# Substitutions in a minibinder against a Burkholderiales acyltransferase

The target is an acyltransferase from Burkholderiales.

Target sequence: MLVKHPRYISVGAHTIIRDGARLEVILRPDMAQAPWLAIGDHVNIEQGVHIICQGQVTIEDHVSITPYCVIADTDHPYNDPDQLPKIGSRLNTCADSFVRIGRGSFIGAHSIILPNVDIGCGCVIGAGSVVTRSVPDYSLVVGAPARVVRRFNIVTRVWEAVS

Starting minibinder sequence: SEYAKHFEGPNREFWIAGMEVFLQDVEEMVRLGEGPEQVVEMAISQAEAMLEMWAEEGMISKENAEKALEDMVEEIKERVKKAAQ

Backbone model:
Amino acid sequence: MLVKHPRYISVGAHTIIRDGARLEVILRPDMAQAPWLAIGDHVNIEQGVHIICQGQVTIEDHVSITPYCVIADTDHPYNDPDQLPKIGSRLNTCADSFVRIGRGSFIGAHSIILPNVDIGCGCVIGAGSVVTRSVPDYSLVVGAPARVVRRFNIVTRVWEAVS
Amino acid sequence: SEYAKHFEGPNREFWIAGMEVFLQDVEEMVRLGEGPEQVVEMAISQAEAMLEMWAEEGMISKENAEKALEDMVEEIKERVKKAAQ
């Protein structure tokens, strides 16, 4: 397991992070706000998962992230703190960049979660999904790019197909 | 499959679809070289958490969620065993 800048990472109780996972916080001197990677209670992070945090990344309680998923809140992560970004290469360095994965959600193997995505609570993300947009609570999502194929309507209490 | 019996009403098709996506990923974890016993433990824990959340939201009764979990435990073990062969 590789951990970069662990003082900006919190990990809850009963959370399991497997060997081969990579938790990388990117420090940039031009950022007004420090990054934070918050991992809740009862989270499973399996082999080969790579989490890149430059802003705020939140993995809520009871989330499972299965093998070889990539979660990144930036398009251009810098893994070496000695490398200086070129002028112009800072296009996606935003202090309010984020990713959230809501409580109890399941992220299928080889999925990619792109920047500024809020995955709601109780979601099932199928293996190999590329999630480019936020996902409502209690959704079934598949594909690259990912599409919500079914969603629970809390008012009517009926699952709805989403075209 | 035996766990599907416990999902009733207009939401049945979603539960079955979501659980099948989950179970297929459990099989894939084994094919990717995850230890079978470790996969079973993770999968049971996750199935329990998902069913508890669904019961809290009133999507399934607590009684049916408990019964579904019992059958899911056996289904997970069977799928992991087959994937490891």
């Amino acid at each position: 397991m590789l951990v970069k800048h662990p003082r900006y990472i919190s990990v809850g109780a009963h959370t399991i992070i497997r060997d081969g996972a990579r938790l990388e916080v990117i420090l940039r001197p031009d950022m007004a706000q420090a990054p934070w990677l918050a991992i809740g209670d009862h989270v499973n992070i399996e082999q080969g998962v790579h989490i890149i945090c430059q802003g705020q990344v939140t993995i809520e309680d009871h989330v499972s992230i299965t093998p070889y998923c990539v979660i990144a809140d930036t398009d251009h992560p810098y893994n070496d703190p000695d490398q200086l970004p070129k002028i112009g290469s800072r296009l996606n360095t935003c202090a309010d960049s984020f990713v959230r994965i809501g409580r109890g959600s399941f992220i299928g193997a080889h999925s990619i979660i792109l920047p500024n995505v809020d995955i709601g609570c109780g979601c099932v993300i199928g293996a190999g999904s590329v999630v480019t947009r936020s996902v409502p609570d209690y959704s079934l999502v598949v594909g690259a790019p990912a599409r919500v194929v079914r969603r629970f309507n809390i008012v009517t209490r009926v699952w709805e197909a989403v075209s | 499959s035996e766990y599907a019996k416990h999902f009733e009403g207009p939401n049945r098709e979603f539960w079955i679809a979501g659980m099948e996506v989950f179970l297929q990923d459990v099989e894939e974890m084994v094919r990717l070289g995850e230890g079978p016993e470790q996969v079973v433990e993770m999968a049971i824990s996750q199935a329990e958490a998902m069913l508890e959340m669904w019961a809290e939201e009133g999507m399934i009764s607590k009684e049916n969620a408990e019964k579904a979990l019992e059958d899911m435990v056996e289904e997970i073990k069977e799928r992991v065993k087959k994937a490891a062969q």

All structures and changes in binding described here are computed predictions, not laboratory measurements.

## Trial 1: p.Phe14Gly

This substitution removes a ring from the binder's second helix that rests against target Leu140, Arg150 and Trp159. It is predicted to be helpful, and the variant becomes the running best. Gly14 only grazes Arg150 and Trp159, while binder Asp25 trades hydrogen bonds with target Thr66 and Ala109 for one to the Ala127 backbone. Losing the bulky ring may let the helix settle differently.

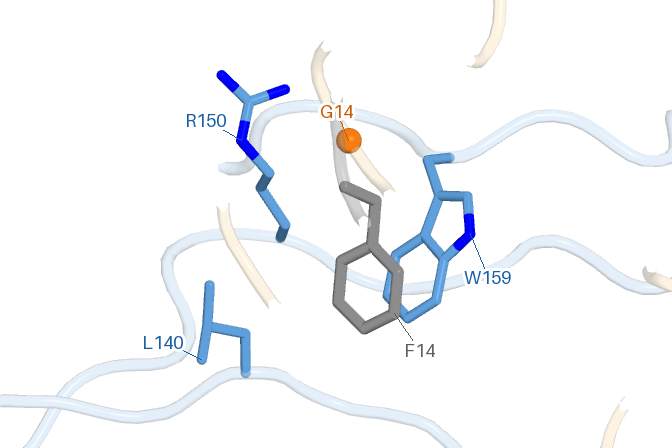
Binder p.Phe14Gly, with the old side chain in gray, the new residue in orange, and target Leu140, Arg150 and Trp159 in blue. Here and below, any dashes link polar atoms that lie close in one sampled model; the text goes by what most predictions agree on, which may be fewer bonds.

## Trial 2: p.Gly14Asp + p.Met53Ile

Binder Gly14 lies near target Arg150 and Trp159, while Met53, in the third helix, contacts target Arg103, Gly104, Cys121 and Tyr138. Replacing both brings a large predicted loss, and neither substitution is kept. The variant cannot be placed reliably on the target. A carboxylate in a confined spot or a branched replacement for flexible methionine could each be responsible.

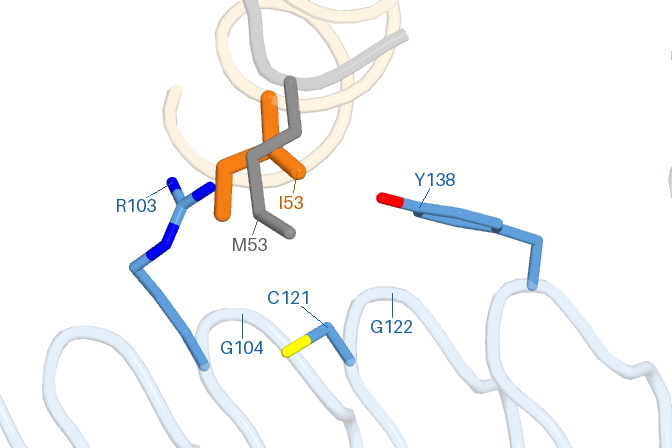
Binder p.Met53Ile beside target Arg103, Gly104, Cys121 and Tyr138.

## Trial 3: p.Trp15Met + p.Glu57Lys

Binder Trp15 leans on target Trp159, and binder Glu57 touches target Tyr138 and makes a backbone hydrogen bond to Arg157. The pair is predicted to strengthen binding greatly and is carried forward. Met15 scarcely reaches Trp159, which binder Trp54 now contacts, while Lys57 keeps the old contacts and adds target Phe152. Less crowding around Trp159 is plausible, although this trial cannot separate the two substitutions.

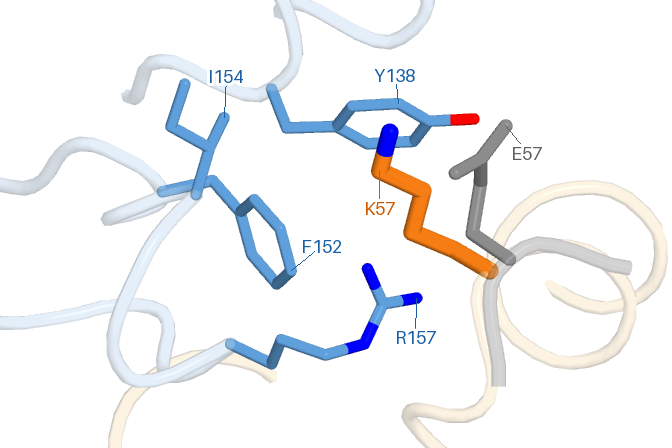
Binder p.Glu57Lys with target Tyr138, Phe152 and Arg157.

## Trial 4: p.Gly18Val + p.Ala49Ile

Two small binder residues grow: Gly18, which skims target Val124, Leu140 and Trp159, and Ala49, which just reaches target His62. The result is a predicted gain, and both substitutions enter the running best. Val18 nestles against all three hydrophobic neighbours, and Ile49 lies against His62. Added nonpolar bulk probably fills spare room at one or both sites.

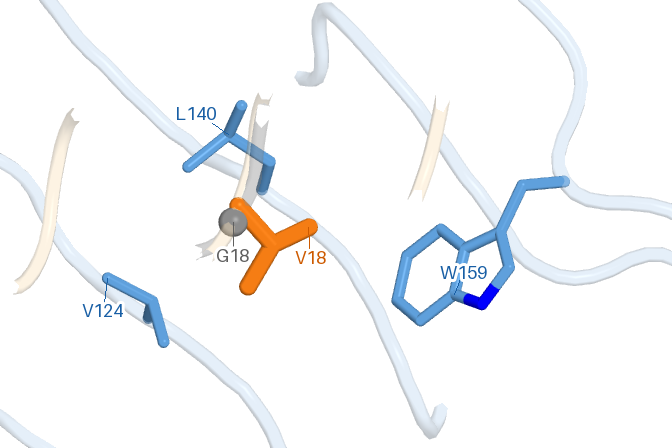
Binder p.Gly18Val facing target Val124, Leu140 and Trp159.

## Trial 5: p.Gln38His + p.Lys57Glu

In the binder's third helix, Gln38 brushes target Arg18, and Lys57 meets target Tyr138 and Arg157. Replacing them is predicted to be harmless, and the running best stands. His38 hydrogen-bonds to target Arg18 and Glu46, and Glu57 forms a salt bridge with Arg157, but binder Glu34 loses its hydrogen bond to target Gln47. The new polar pairs may only repay the cost of displacing water.

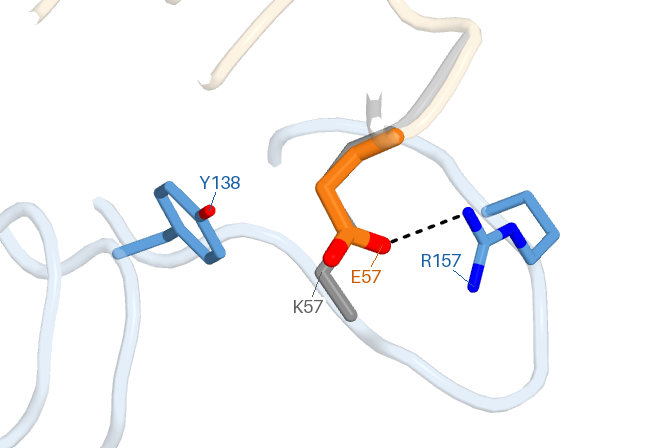
Binder p.Lys57Glu next to target Tyr138 and Arg157.

## Trial 6: p.Asp25Ile

Binder Asp25, in the second helix, sits against target Phe106, Gly108, Gly126 and Ala127, hydrogen-bonding to the Ala127 backbone. Isoleucine is expected neither to help nor to hurt, and is not adopted. It contacts target Thr66, Phe106 and Gly108, so nonpolar packing may compensate for the missing bond.

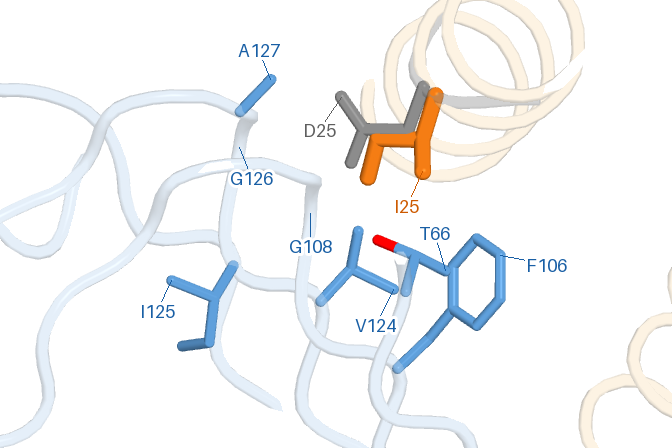
Binder p.Asp25Ile among target Thr66, Phe106, Gly108, Gly126 and Ala127.

## Trial 7: p.Leu32Tyr + p.Ile49Val

Binder Leu32 touches target Tyr68 and His110 and makes a backbone hydrogen bond to Gln47, while binder Ile49 rests on target His62. Predicted binding stays about level, leaving the running best in place. Tyr32 adds contacts with target Pro67 and Ala109, and Val49 still reaches His62. Binder Glu34 again loses its bond to Gln47, which may offset the wider contact.

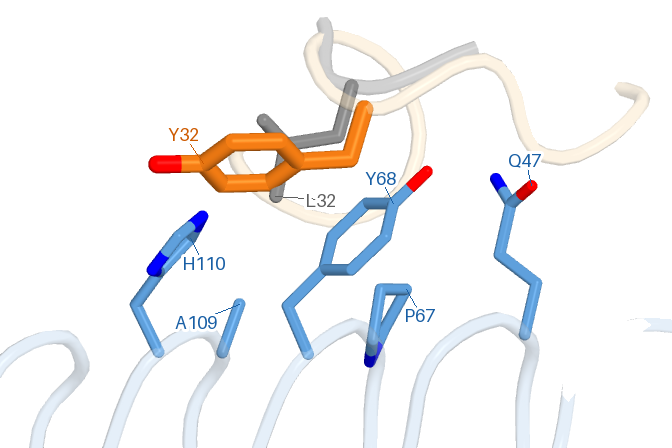
Binder p.Leu32Tyr with target Gln47, Pro67, Tyr68, Ala109 and His110.

## Trial 8: p.Glu13Leu + p.Val26Ala

Binder Glu13 and Val26 make only glancing contact with target Arg150 and Phe106, respectively. The pair is predicted to be harmful and is dropped. Leu13 remains marginal, and Ala26 has no lasting contact. Despite some new contacts elsewhere, binder Val18 and Val21 lose their packing with target Leu140, as does binder Ala17 with Arg150, suggesting an unfavorable shift of the second helix.

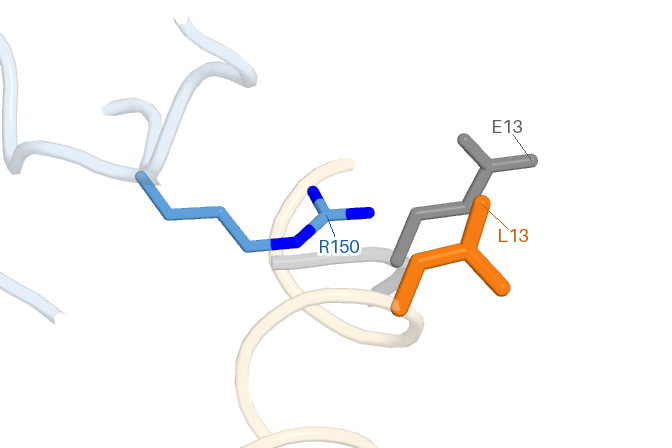
Binder p.Glu13Leu near target Arg150.

## Trial 9: p.Ala17Glu

Binder Ala17 lies against target Arg150, and this substitution gives it a negative charge. The predicted effect is neutral, so alanine stays. Glu17 forms a salt bridge with Arg150 and touches target Leu140, but desolvating and immobilizing two flexible, charged side chains may consume the benefit.

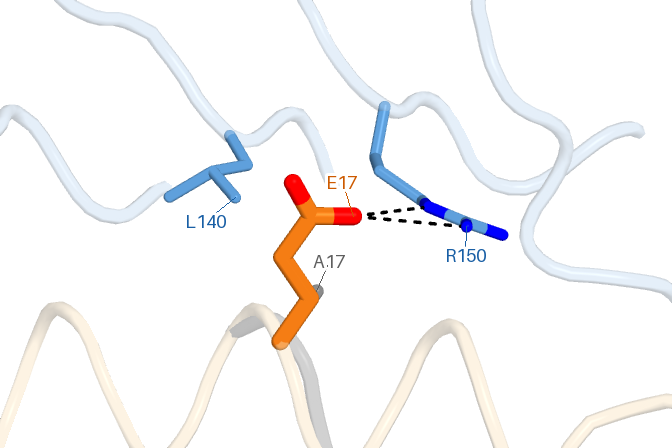
Binder p.Ala17Glu beside target Leu140 and Arg150.

## Trial 10: p.Gln38Tyr + p.Met42Phe

Aromatic rings replace binder Gln38, which grazes target Arg18, and binder Met42, which contacts target Asn44 and Phe106. There is no clear predicted gain or loss, and neither is retained. Tyr38 lies against Arg18 and hydrogen-bonds to target Glu46, while Phe42 adds target Ser64 and Thr66. Losses elsewhere may cancel these additions, including the bond from binder Gln46 to the target His62 backbone.

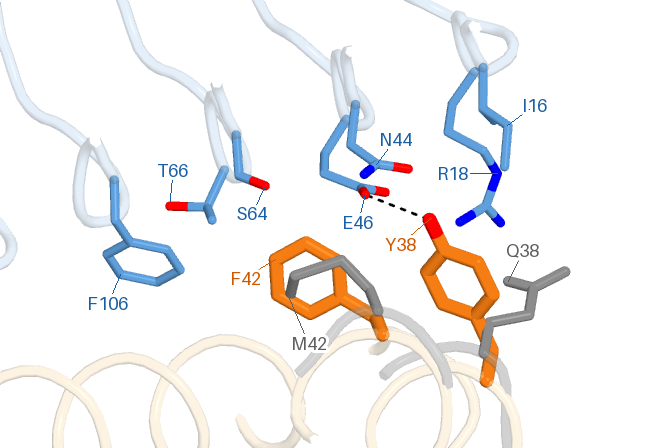
Binder p.Gln38Tyr + p.Met42Phe with target Arg18, Asn44, Glu46, Ser64, Thr66 and Phe106.

## Trial 11: p.Ala17Gly + p.Asp25Leu

Binder Ala17 touches target Arg150, and binder Asp25 bonds to the target Ala127 backbone beside Phe106. The pair is predicted to be harmless, without displacing the running best. Gly17 makes only faint contact, while Leu25 covers the same residues as aspartate without the hydrogen bond. As with isoleucine, covering this patch seems sufficient.

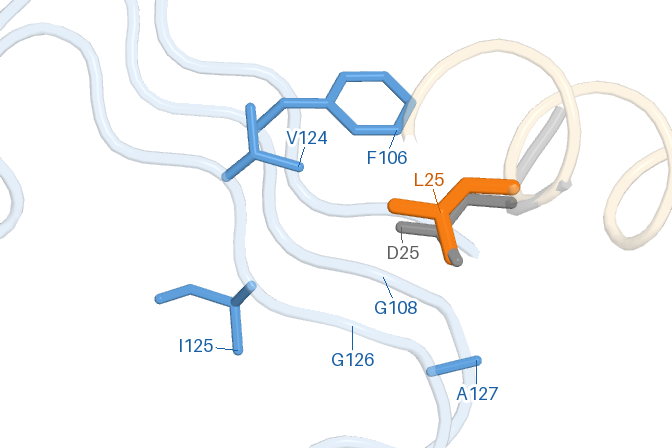
Binder p.Asp25Leu against target Phe106, Gly108, Gly126 and Ala127.

## Trial 12: p.Glu34Gln + p.Gln38Tyr

Binder Glu34, in a loop, touches target Pro67, hydrogen-bonds to Gln47 and sits near the similarly charged Glu46; binder Gln38 skims target Arg18. Modelled binding is essentially unchanged, as is the running best. Gln34 keeps only the Pro67 contact, and Tyr38 again engages Arg18 and Glu46. Any relief from charge repulsion may be balanced by lost bonds to Gln47.

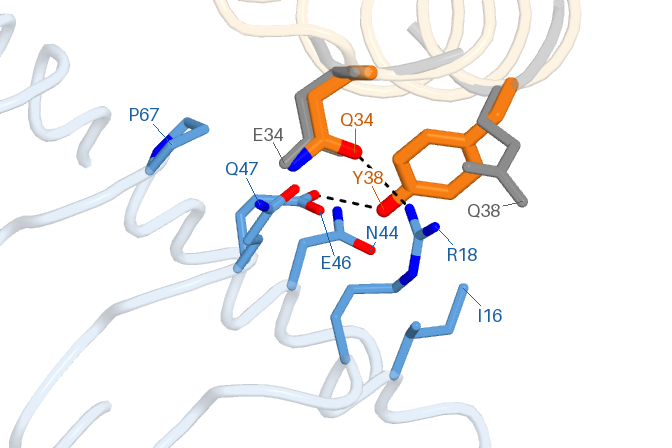
Binder p.Glu34Gln + p.Gln38Tyr near target Arg18, Glu46, Gln47 and Pro67.

## Trial 13: p.Glu13Gln + p.Glu56Ile

Binder Glu13 and Glu56 lie at the fringes of target Arg150 and Arg103, respectively. Neutralizing both is predicted to weaken binding sharply, and the variant is set aside. Gln13 stays peripheral, Ile56 makes no persistent contact, and hydrogen bonds from binder Leu32 to target Gln47 and from binder Gln46 to target His62 disappear. These changes hardly explain so large a loss; weaker long-range attraction to the arginines is one possibility.

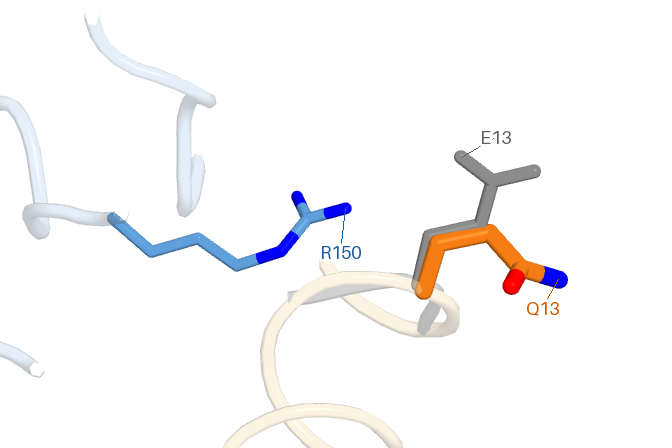
Binder p.Glu13Gln alongside target Arg150.

## Trial 14: p.Met53Asn + p.Lys57Trp

Binder Met53 fits against target Gly104, Cys121 and Tyr138, and binder Lys57 contacts target Tyr138 and Arg157. These substitutions are expected to hurt severely and are not kept. No dependable bound arrangement emerges. Both variants that replace Met53 fare this way, suggesting that its long, nonpolar chain matters, though each carries a second substitution that could be responsible.

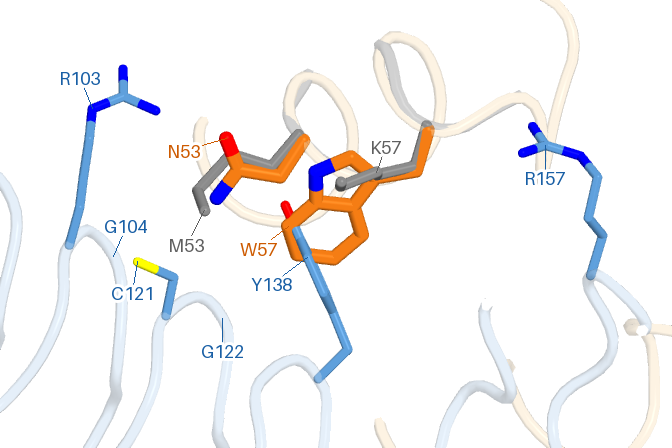
Binder p.Met53Asn + p.Lys57Trp, overlaid on the earlier design's pose, with target Gly104, Cys121, Tyr138 and Arg157.

## Trial 15: p.Lys57Glu

Binder Lys57, which touches target Tyr138 and makes a backbone hydrogen bond to Arg157, reverts to glutamate on its own. The change is predicted to be harmless, and the running best keeps lysine. Glu57 preserves both contacts and adds a salt bridge with Arg157. Since either charge serves here, the predicted gain in trial 3 probably owes more to p.Trp15Met.

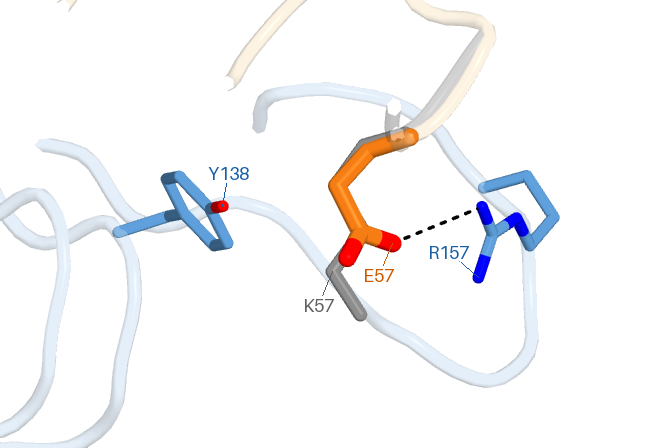
Binder p.Lys57Glu with target Tyr138 and Arg157.

## The overall best: p.Phe14Gly + p.Trp15Met + p.Gly18Val + p.Ala49Ile + p.Glu57Lys

The overall best is the variant from trial 4, which has a confidently modelled interface and a large predicted gain over the start.

Its sequence: SEYAKHFEGPNREGMIAVMEVFLQDVEEMVRLGEGPEQVVEMAISQAEIMLEMWAEKGMISKENAEKALEDMVEEIKERVKKAAQ

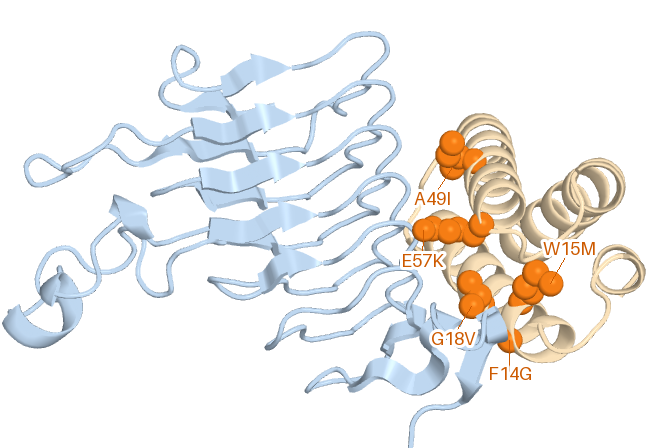
The whole final complex, with the target in pale blue, the binder in pale orange, and side chains that differ from the start as orange spheres.

## What the predictions favor

The predictions favor a largely nonpolar face across two binder helices. Val18 and Val21 cover target Val124 and Leu140, Phe22 and Met42 meet target Phe106, and Met53, Trp54 and Met59 surround target Tyr138. Binder Asn11 and Gln46 supply amides that bond to the target backbone, although no trial varies them.

Near target Trp159, the favored binder has glycine at 14, methionine at 15 and valine at 18, with no large ring at any of the three. Binder position 49 appears to accept isoleucine or valine, position 25 aspartate or an aliphatic chain, and position 57 either charge.

Extra salt bridges and hydrogen bonds from binder positions 17, 38 and 57 bring no clear predicted gain. The changes to avoid, with the caveat that each is seen only in a pair, are replacing Met53 along with Gly14 or Lys57, and removing the charge of Glu13 while also replacing Val26 or Glu56.